Researcher: The target is a type II toxin-antitoxin system HicB family antitoxin from Bacillota.

Target sequence: MLYEYPAIFHTIEEGYQISFPDFGRSIRADSLPLAMTKASVFLSHIIKGYGDKPLPEPTAVSSIPNEEELVVLIQTELD

Starting minibinder: SAFEYAMQIVRALVEQRGVDPNDQREVQRTAREVARRQGDDPELQTELRAALLLAFQQYRRERRARRARRAQ

A model of the two together, with the target as the first chain:
Amino acid sequence: MLYEYPAIFHTIEEGYQISFPDFGRSIRADSLPLAMTKASVFLSHIIKGYGDKPLPEPTAVSSIPNEEELVVLIQTELD
Amino acid sequence: SAFEYAMQIVRALVEQRGVDPNDQREVQRTAREVARRQGDDPELQTELRAALLLAFQQYRRERRARRARRAQ
């Protein structure tokens, strides 16, 4: 099953902090490609932690301010 | 550079293909599709997708700057 959630990429001194607004969780990475990969893996772990509980509906990317920070749609596929 | 290559692609996508650089869902889908067409290596696809997303962001910044100058 394919899951997709927006993540907000904040530039920080040593790379990026990646926040998932729907889960209140964040991670850090040293580069944008690494951030995108780590965000996908992190999202899979968040979703697995829900088990049978209902997942939140993804925040619409159109509702997230995008002038200063990069917004990325993160996908992960789970069986 | 990968970024300069990505900037050329983004300009063509917006100016010739009509991609809306302010429509984030369209931008995300387009970057994924273009990166996928460049080859089968997932690491290179991720690198190009990142470069394209940064290039779209830069394109939006440049457009805003041009509009701000015209409004003076």
């Amino acid at each position: 099953m394919l899951y997709e959630y927006p993540a907000i990429f904040h530039t920080i001194e040593e790379g990026y902090q990646i926040s998932f607004p729907d889960f209140g969780r964040s991670i850090r990475a040293d580069s944008l490609p690494l951030a995108m990969t780590k965000a996908s893996v992190f999202l899979s772990h968040i979703i697995k932690g829900y088990g049978d509980k209902p997942l939140p509906e993804p925040t619409a990317v159109s509702s997230i301010p995008n002038e200063e920070e990069l917004v990325v749609l993160i996908q992960t596929e789970l069986d | 550079s990968a970024f300069e290559y990505a900037m050329q692609i983004v300009r063509a996508l917006v100016e010739q293909r009509g991609v809306d650089p302010n429509d984030q869902r369209e931008v995300q889908r387009t970057a994924r599709e273009v990166a996928r067409r460049q080859g089968d290596d997932p690491e290179l696809q991720t690198e190009l997708r990142a470069a394209l997303l940064l290039a779209f962001q830069q394109y939006r910044r440049e457009r805003r700057a041009r509009r701000a100058r015209r409004a003076q």

Modeller: All structures and binding outcomes here are computational predictions, not measurements.

Researcher: What does R49M do in the binder's third helix?

Modeller: The modelled interaction gets much stronger, and this candidate becomes the reference, the design to build on and compare against. Both side chains lie against target Met36, but uncharged methionine plausibly suits that nonpolar neighbour better. Helix 2 also adjusts: binder Gln24 takes over from Gln28 in hydrogen bonding to the target's Val71 backbone, and binder Arg25 meets target Leu73, while binder Arg32 loses its backbone bond there.

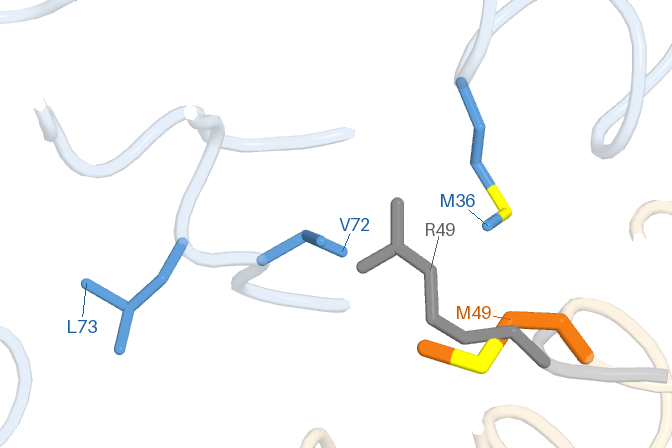
R49M near target Met36, Val72 and Leu73, with the old side chain gray, the new one orange and target residues blue. These views use one predicted model apiece and draw its polar contacts as dashes; the text counts only contacts that most of the models share.

Researcher: And L53N/R64K, in the same helix?

Modeller: The calculation strongly disfavors it, and no reliable bound arrangement emerges. In the reference, binder Leu53 nestles against target Met36, Leu70 and Val72, while binder Arg64 forms a salt bridge with target Glu67. Polar asparagine in that hydrophobic patch is the likelier problem, though the substitutions are not separated.

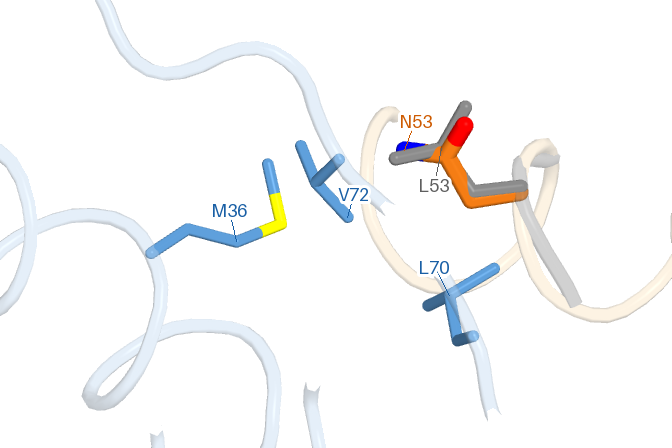
L53N overlaid on the reference pose, with target Met36, Leu70 and Val72.

Researcher: How does Q24M/L53I fare?

Modeller: It weakens the modelled interaction. In helix 2, binder Met24 still touches target Val61 but lacks glutamine's bond to the Val71 backbone. Binder Ile53, branched closer to its backbone than leucine, keeps target Met36 and Leu70 but misses Val72. The salt bridge to target Glu67 also goes, so several losses could contribute.

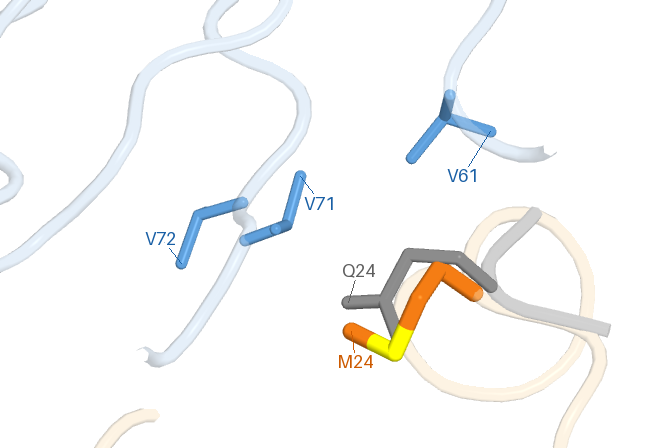
Q24M beside target Val61, Val71 and Val72.

Researcher: What about L54Y?

Modeller: This candidate is heavily disfavored by the calculation. Binder Leu54 rests on target Leu32, whereas tyrosine meets Leu70 instead. Binder Ala50 also leaves target Pro33, and binder Leu53 leaves target Met36, suggesting that the large ring unseats helix 3.

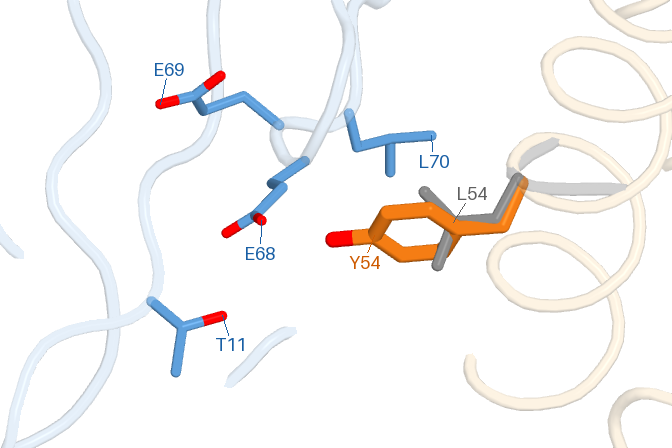
L54Y with the old binder overlaid on the new pose, near target Thr11, Glu68, Glu69 and Leu70.

Researcher: What happens with Q24I/L54V?

Modeller: The modelled interaction is about unchanged. Binder Ile24 trades the backbone bond and the contact with target Val61 for packing against target Asn66 and Val71. Binder Val54 only grazes target Leu32. A smaller residue at 54 seems tolerable, unless the substitutions offset each other.

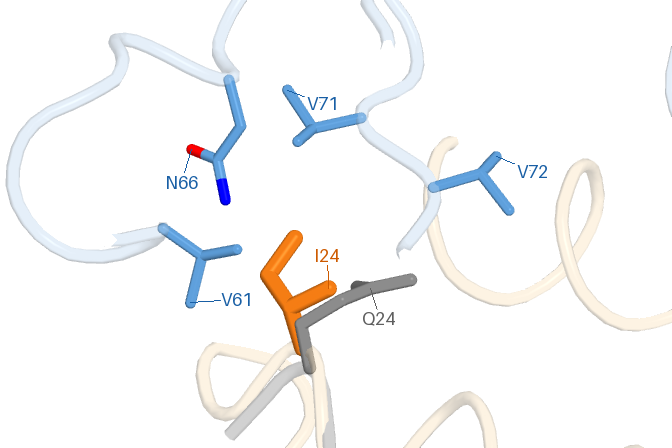
Q24I among target Val61, Asn66, Val71 and Val72.

Researcher: And Q28L/M49W?

Modeller: The calculation disfavors this pair by a wide margin and cannot place the binder with confidence. Leucine lacks the amide with which binder Gln28 bonds to the target's Leu73 backbone, and tryptophan may be too bulky beside target Met36. Either could be responsible.

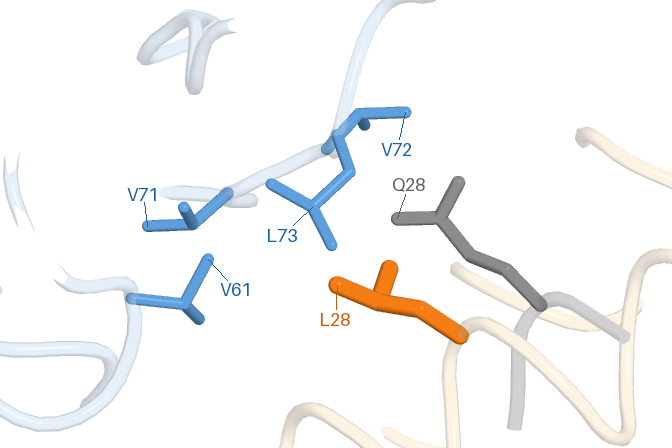
Q28L with target Val61, Val71, Val72 and Leu73.

Researcher: What comes of R25I/R64Y?

Modeller: A much weaker modelled interaction. The salt bridges from binder Arg25 to target Glu4 and from binder Arg64 to target Glu67 both disappear. Binder Ile25 hardly reaches target Leu73, and the tyrosine finds no lasting partner. New backbone bonds from binder Gln28 and Arg32 apparently cannot compensate.

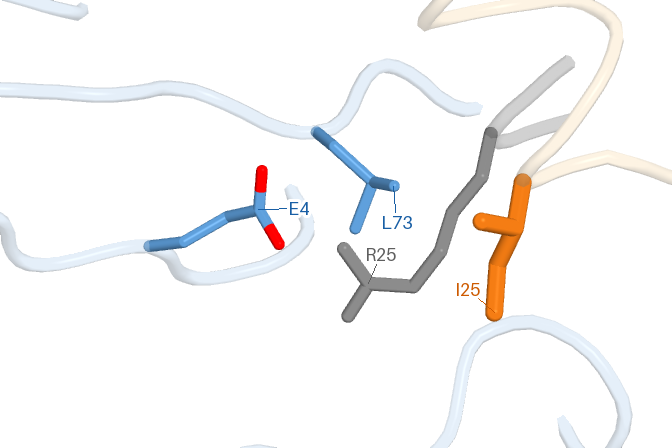
R25I beside target Glu4 and Leu73.

Researcher: What does R64H do alone?

Modeller: The calculation has no real preference, so the reference stays. Binder His64 merely brushes target Glu67, making that salt bridge look dispensable. This points to the loss of binder Arg25 as the previous candidate's trouble, although tyrosine could carry its own cost.

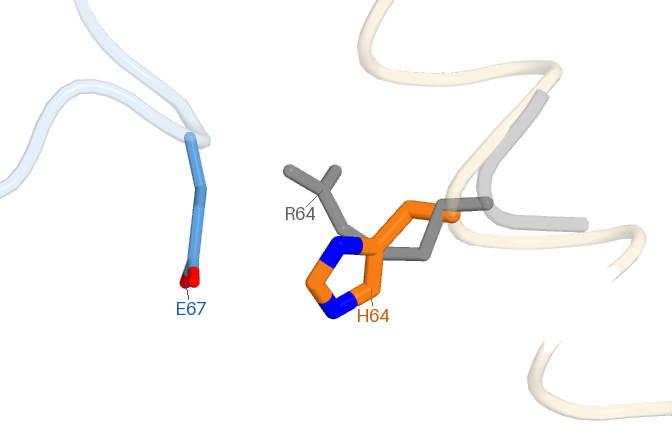
R64H next to target Glu67.

Researcher: How about Q28M/R32S, both in helix 2?

Modeller: The modelled interaction gets weaker. Binder Met28 still lies against target Val72 and Leu73 but loses the hydrogen bond to the Leu73 backbone. Binder Ser32 gives up arginine's faint contact with target Gln75. The missing bond is a plausible cause, though serine may contribute.

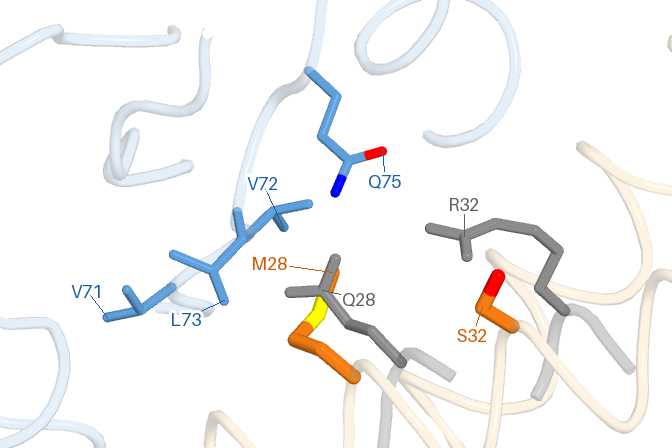
Q28M/R32S along target Val71, Val72, Leu73 and Gln75.

Researcher: And E47Q/R64E, in helix 3?

Modeller: That pair is disfavored by the calculation. Binder Gln47 touches target Pro33 as glutamate does, while binder Glu64 has no stable contact. Since losing the salt bridge costs little with histidine, repulsion from target Glu67 or the lost charge at binder position 47 may matter here.

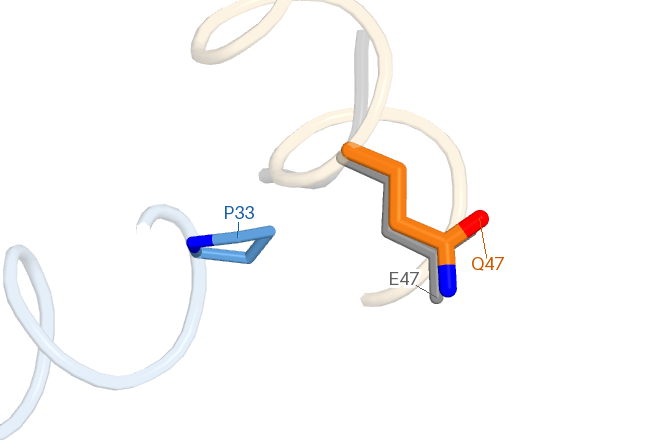
E47Q beside target Pro33.

Researcher: What is the effect of Q24L?

Modeller: The modelled interaction holds about level, and the substitution is not kept. Binder Leu24 leans on target Val71 instead of bonding to its backbone and touching Val61. Nonpolar packing seems a roughly even exchange.

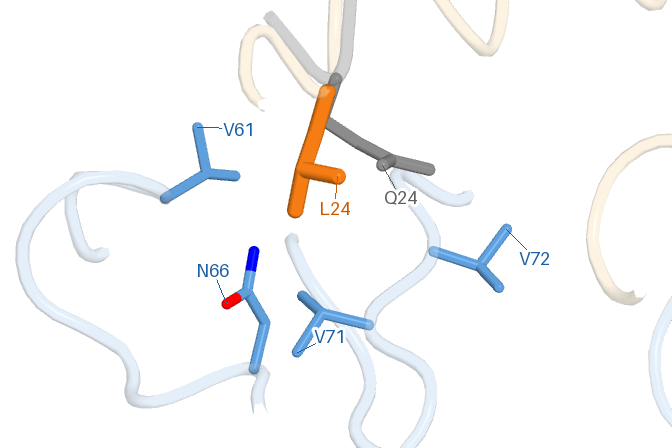
Q24L near target Val61, Asn66, Val71 and Val72.

Researcher: And Q28N?

Modeller: The calculation favors it, so it joins R49M in the reference. Binder Asn28 hydrogen bonds to the backbone of target Val71 as well as Leu73, and keeps the packing against Val72 and Leu73. The shorter amide seems to fit this strand better. Binder Arg32 now bonds to the target's Leu73 backbone and rests against Gln75. Binder Gln24 swaps its bond to target Val71 for contact with Asn66, and the bridge to target Glu67 is lost.

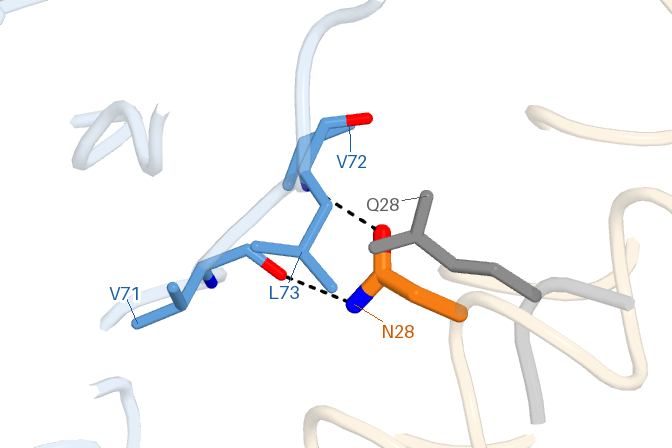
Q28N alongside target Val71, Val72 and Leu73.

Researcher: What does Q24L/G39M do on that background?

Modeller: The modelled interaction gets stronger, and both substitutions enter the reference. Binder Leu24 keeps target Val61 and Asn66 and adds Val71, while binder Gln57 gains target Leu70. With binder Asn28 already bonding to the strand, leucine may now add packing without sacrificing a hydrogen bond. Binder Met39 sits in a loop without a steady target partner, but an indirect contribution remains possible.

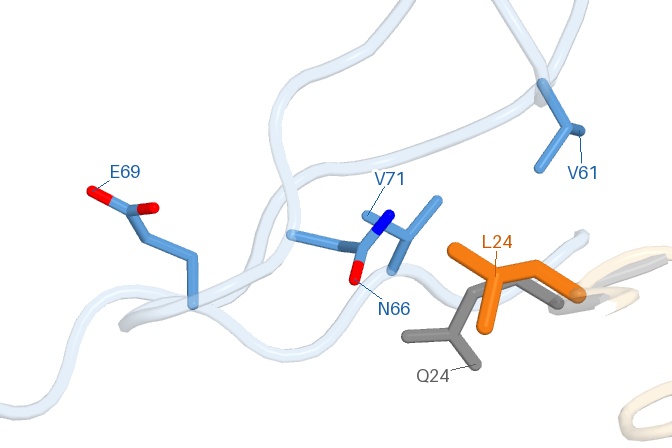
Q24L among target Val61, Asn66, Glu69 and Val71.

Researcher: How does T46P/A50K compare?

Modeller: It is strongly disfavored by the calculation, which finds no dependable complex. In the reference, binder Thr46 touches target Pro33 and Met36, and binder Ala50 fits against target Leu32 and Pro33. Proline could distort helix 3, and lysine could crowd the target's helix.

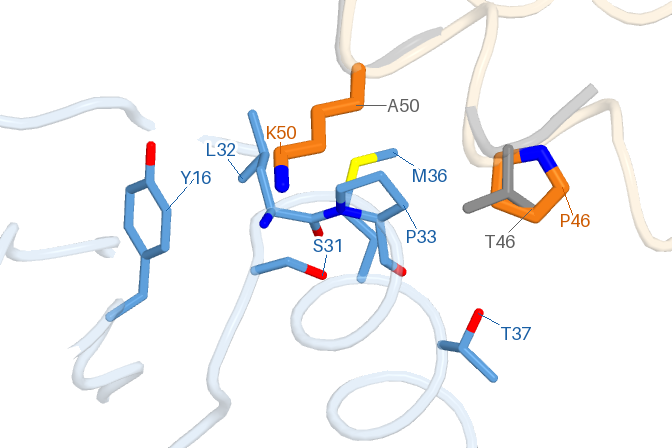
T46P/A50K overlaid on the reference pose, with target residues including Leu32, Pro33 and Met36.

Researcher: What about R25M/R32M?

Modeller: The modelled interaction weakens sharply. Binder Met25 and Met32 retain packing against target Leu73 and Gln75, respectively, but lose the salt bridge to target Glu4 and the bond to the Leu73 backbone. Binder Arg29 picks up target Glu4 without rescuing the candidate, so packing alone seems insufficient at one or both positions.

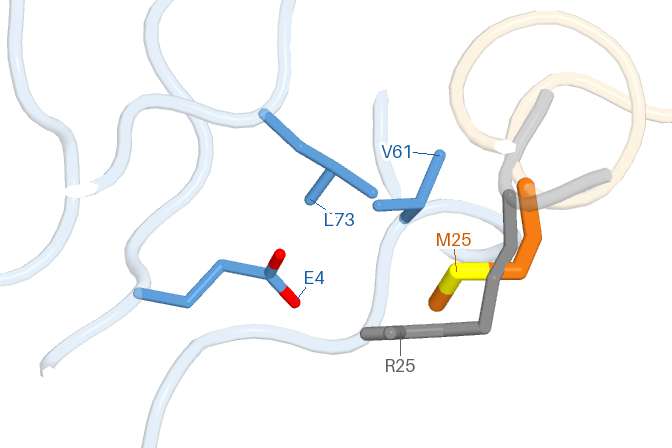
R25M near target Glu4, Val61 and Leu73.

Researcher: And R32K/R60F?

Modeller: This candidate is also greatly disfavored in the calculation. Binder Lys32 hydrogen bonds to target Gln75 instead of the Leu73 backbone. In helix 3, binder Arg60 only skims target Asn66, and phenylalanine only skims Asn66 and Glu67. Binder Arg64 regains its salt bridge to no avail. Positive charge alone may not replace arginine at 32, though phenylalanine could share the blame.

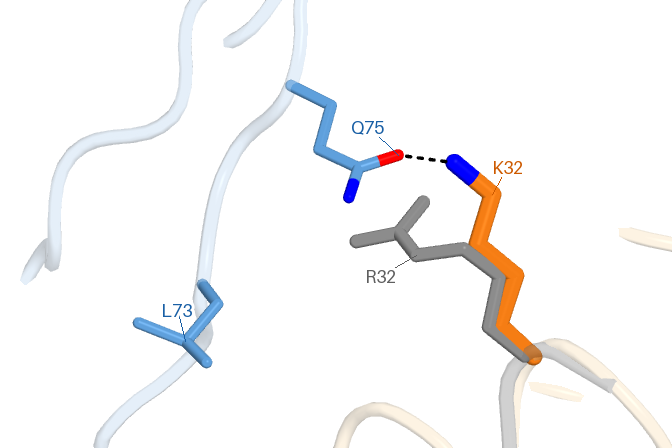
R32K beside target Leu73 and Gln75.

Researcher: What does A50K do by itself?

Modeller: The modelled interaction becomes far weaker, with no trustworthy placement of the binder. Lysine therefore disrupts the prediction even without T46P. The space alanine occupies against target Leu32 and Pro33 is probably too tight and nonpolar for a long, charged side chain.

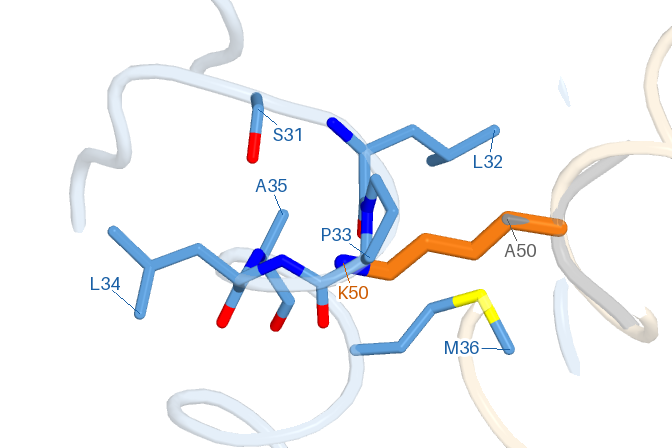
A50K overlaid on the reference pose, with target Ser31 through Met36.

Researcher: And Q72N?

Modeller: It leaves the modelled interaction essentially the same and is not kept. Neither amide makes a lasting target contact from the binder's C-terminus.

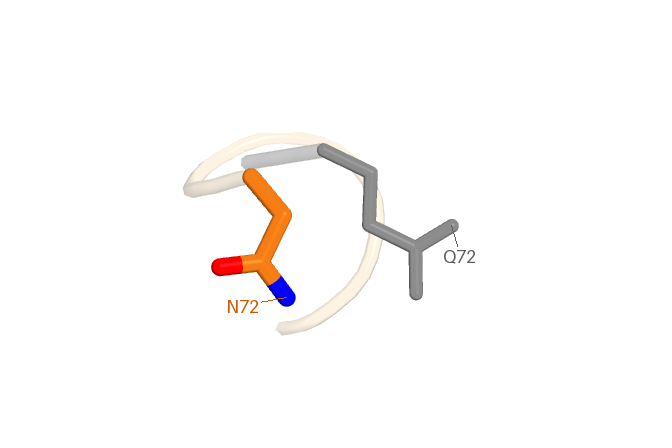
Q72N, with no target residue close enough to draw.

Researcher: Which design comes out best overall?

Modeller: The one carrying Q24L/Q28N/G39M/R49M. Its modelled interaction is much stronger than the starting design's, and its interface is confidently predicted.

Its sequence: SAFEYAMQIVRALVEQRGVDPNDLREVNRTAREVARRQMDDPELQTELMAALLLAFQQYRRERRARRARRAQ

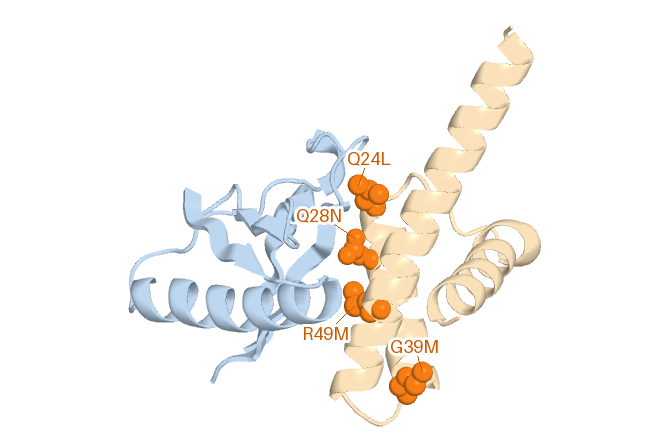
The whole final complex, with the target pale blue, the binder pale orange and the Q24L/Q28N/G39M/R49M side chains as orange spheres.

Researcher: What does this target want from a binder?

Modeller: The predictions favor polar contacts from binder helix 2 and nonpolar packing from helix 3. On helix 2, they favor Asn28 bonding to the backbone of target Val71 and Leu73. They also favor keeping binder Arg25 for target Glu4 and binder Arg32 for the target's Leu73 backbone, though that evidence comes from paired substitutions. Binder Leu24 is favored in the company of Asn28 and Met39.

On helix 3, they favor methionine at 49 against target Met36, small alanine at 50 against target Leu32 and Pro33, probably leucine at 53 across target Met36, Leu70 and Val72, and a modest aliphatic residue at 54. Binder positions 64 and 72 accept histidine and asparagine, respectively, with little change.

The clearest things to avoid in the binder are lysine at 50 and tyrosine at 54. Less directly, the predictions argue against a polar residue at 53, a nonpolar one at 28, and replacing the arginines at 25 and 32.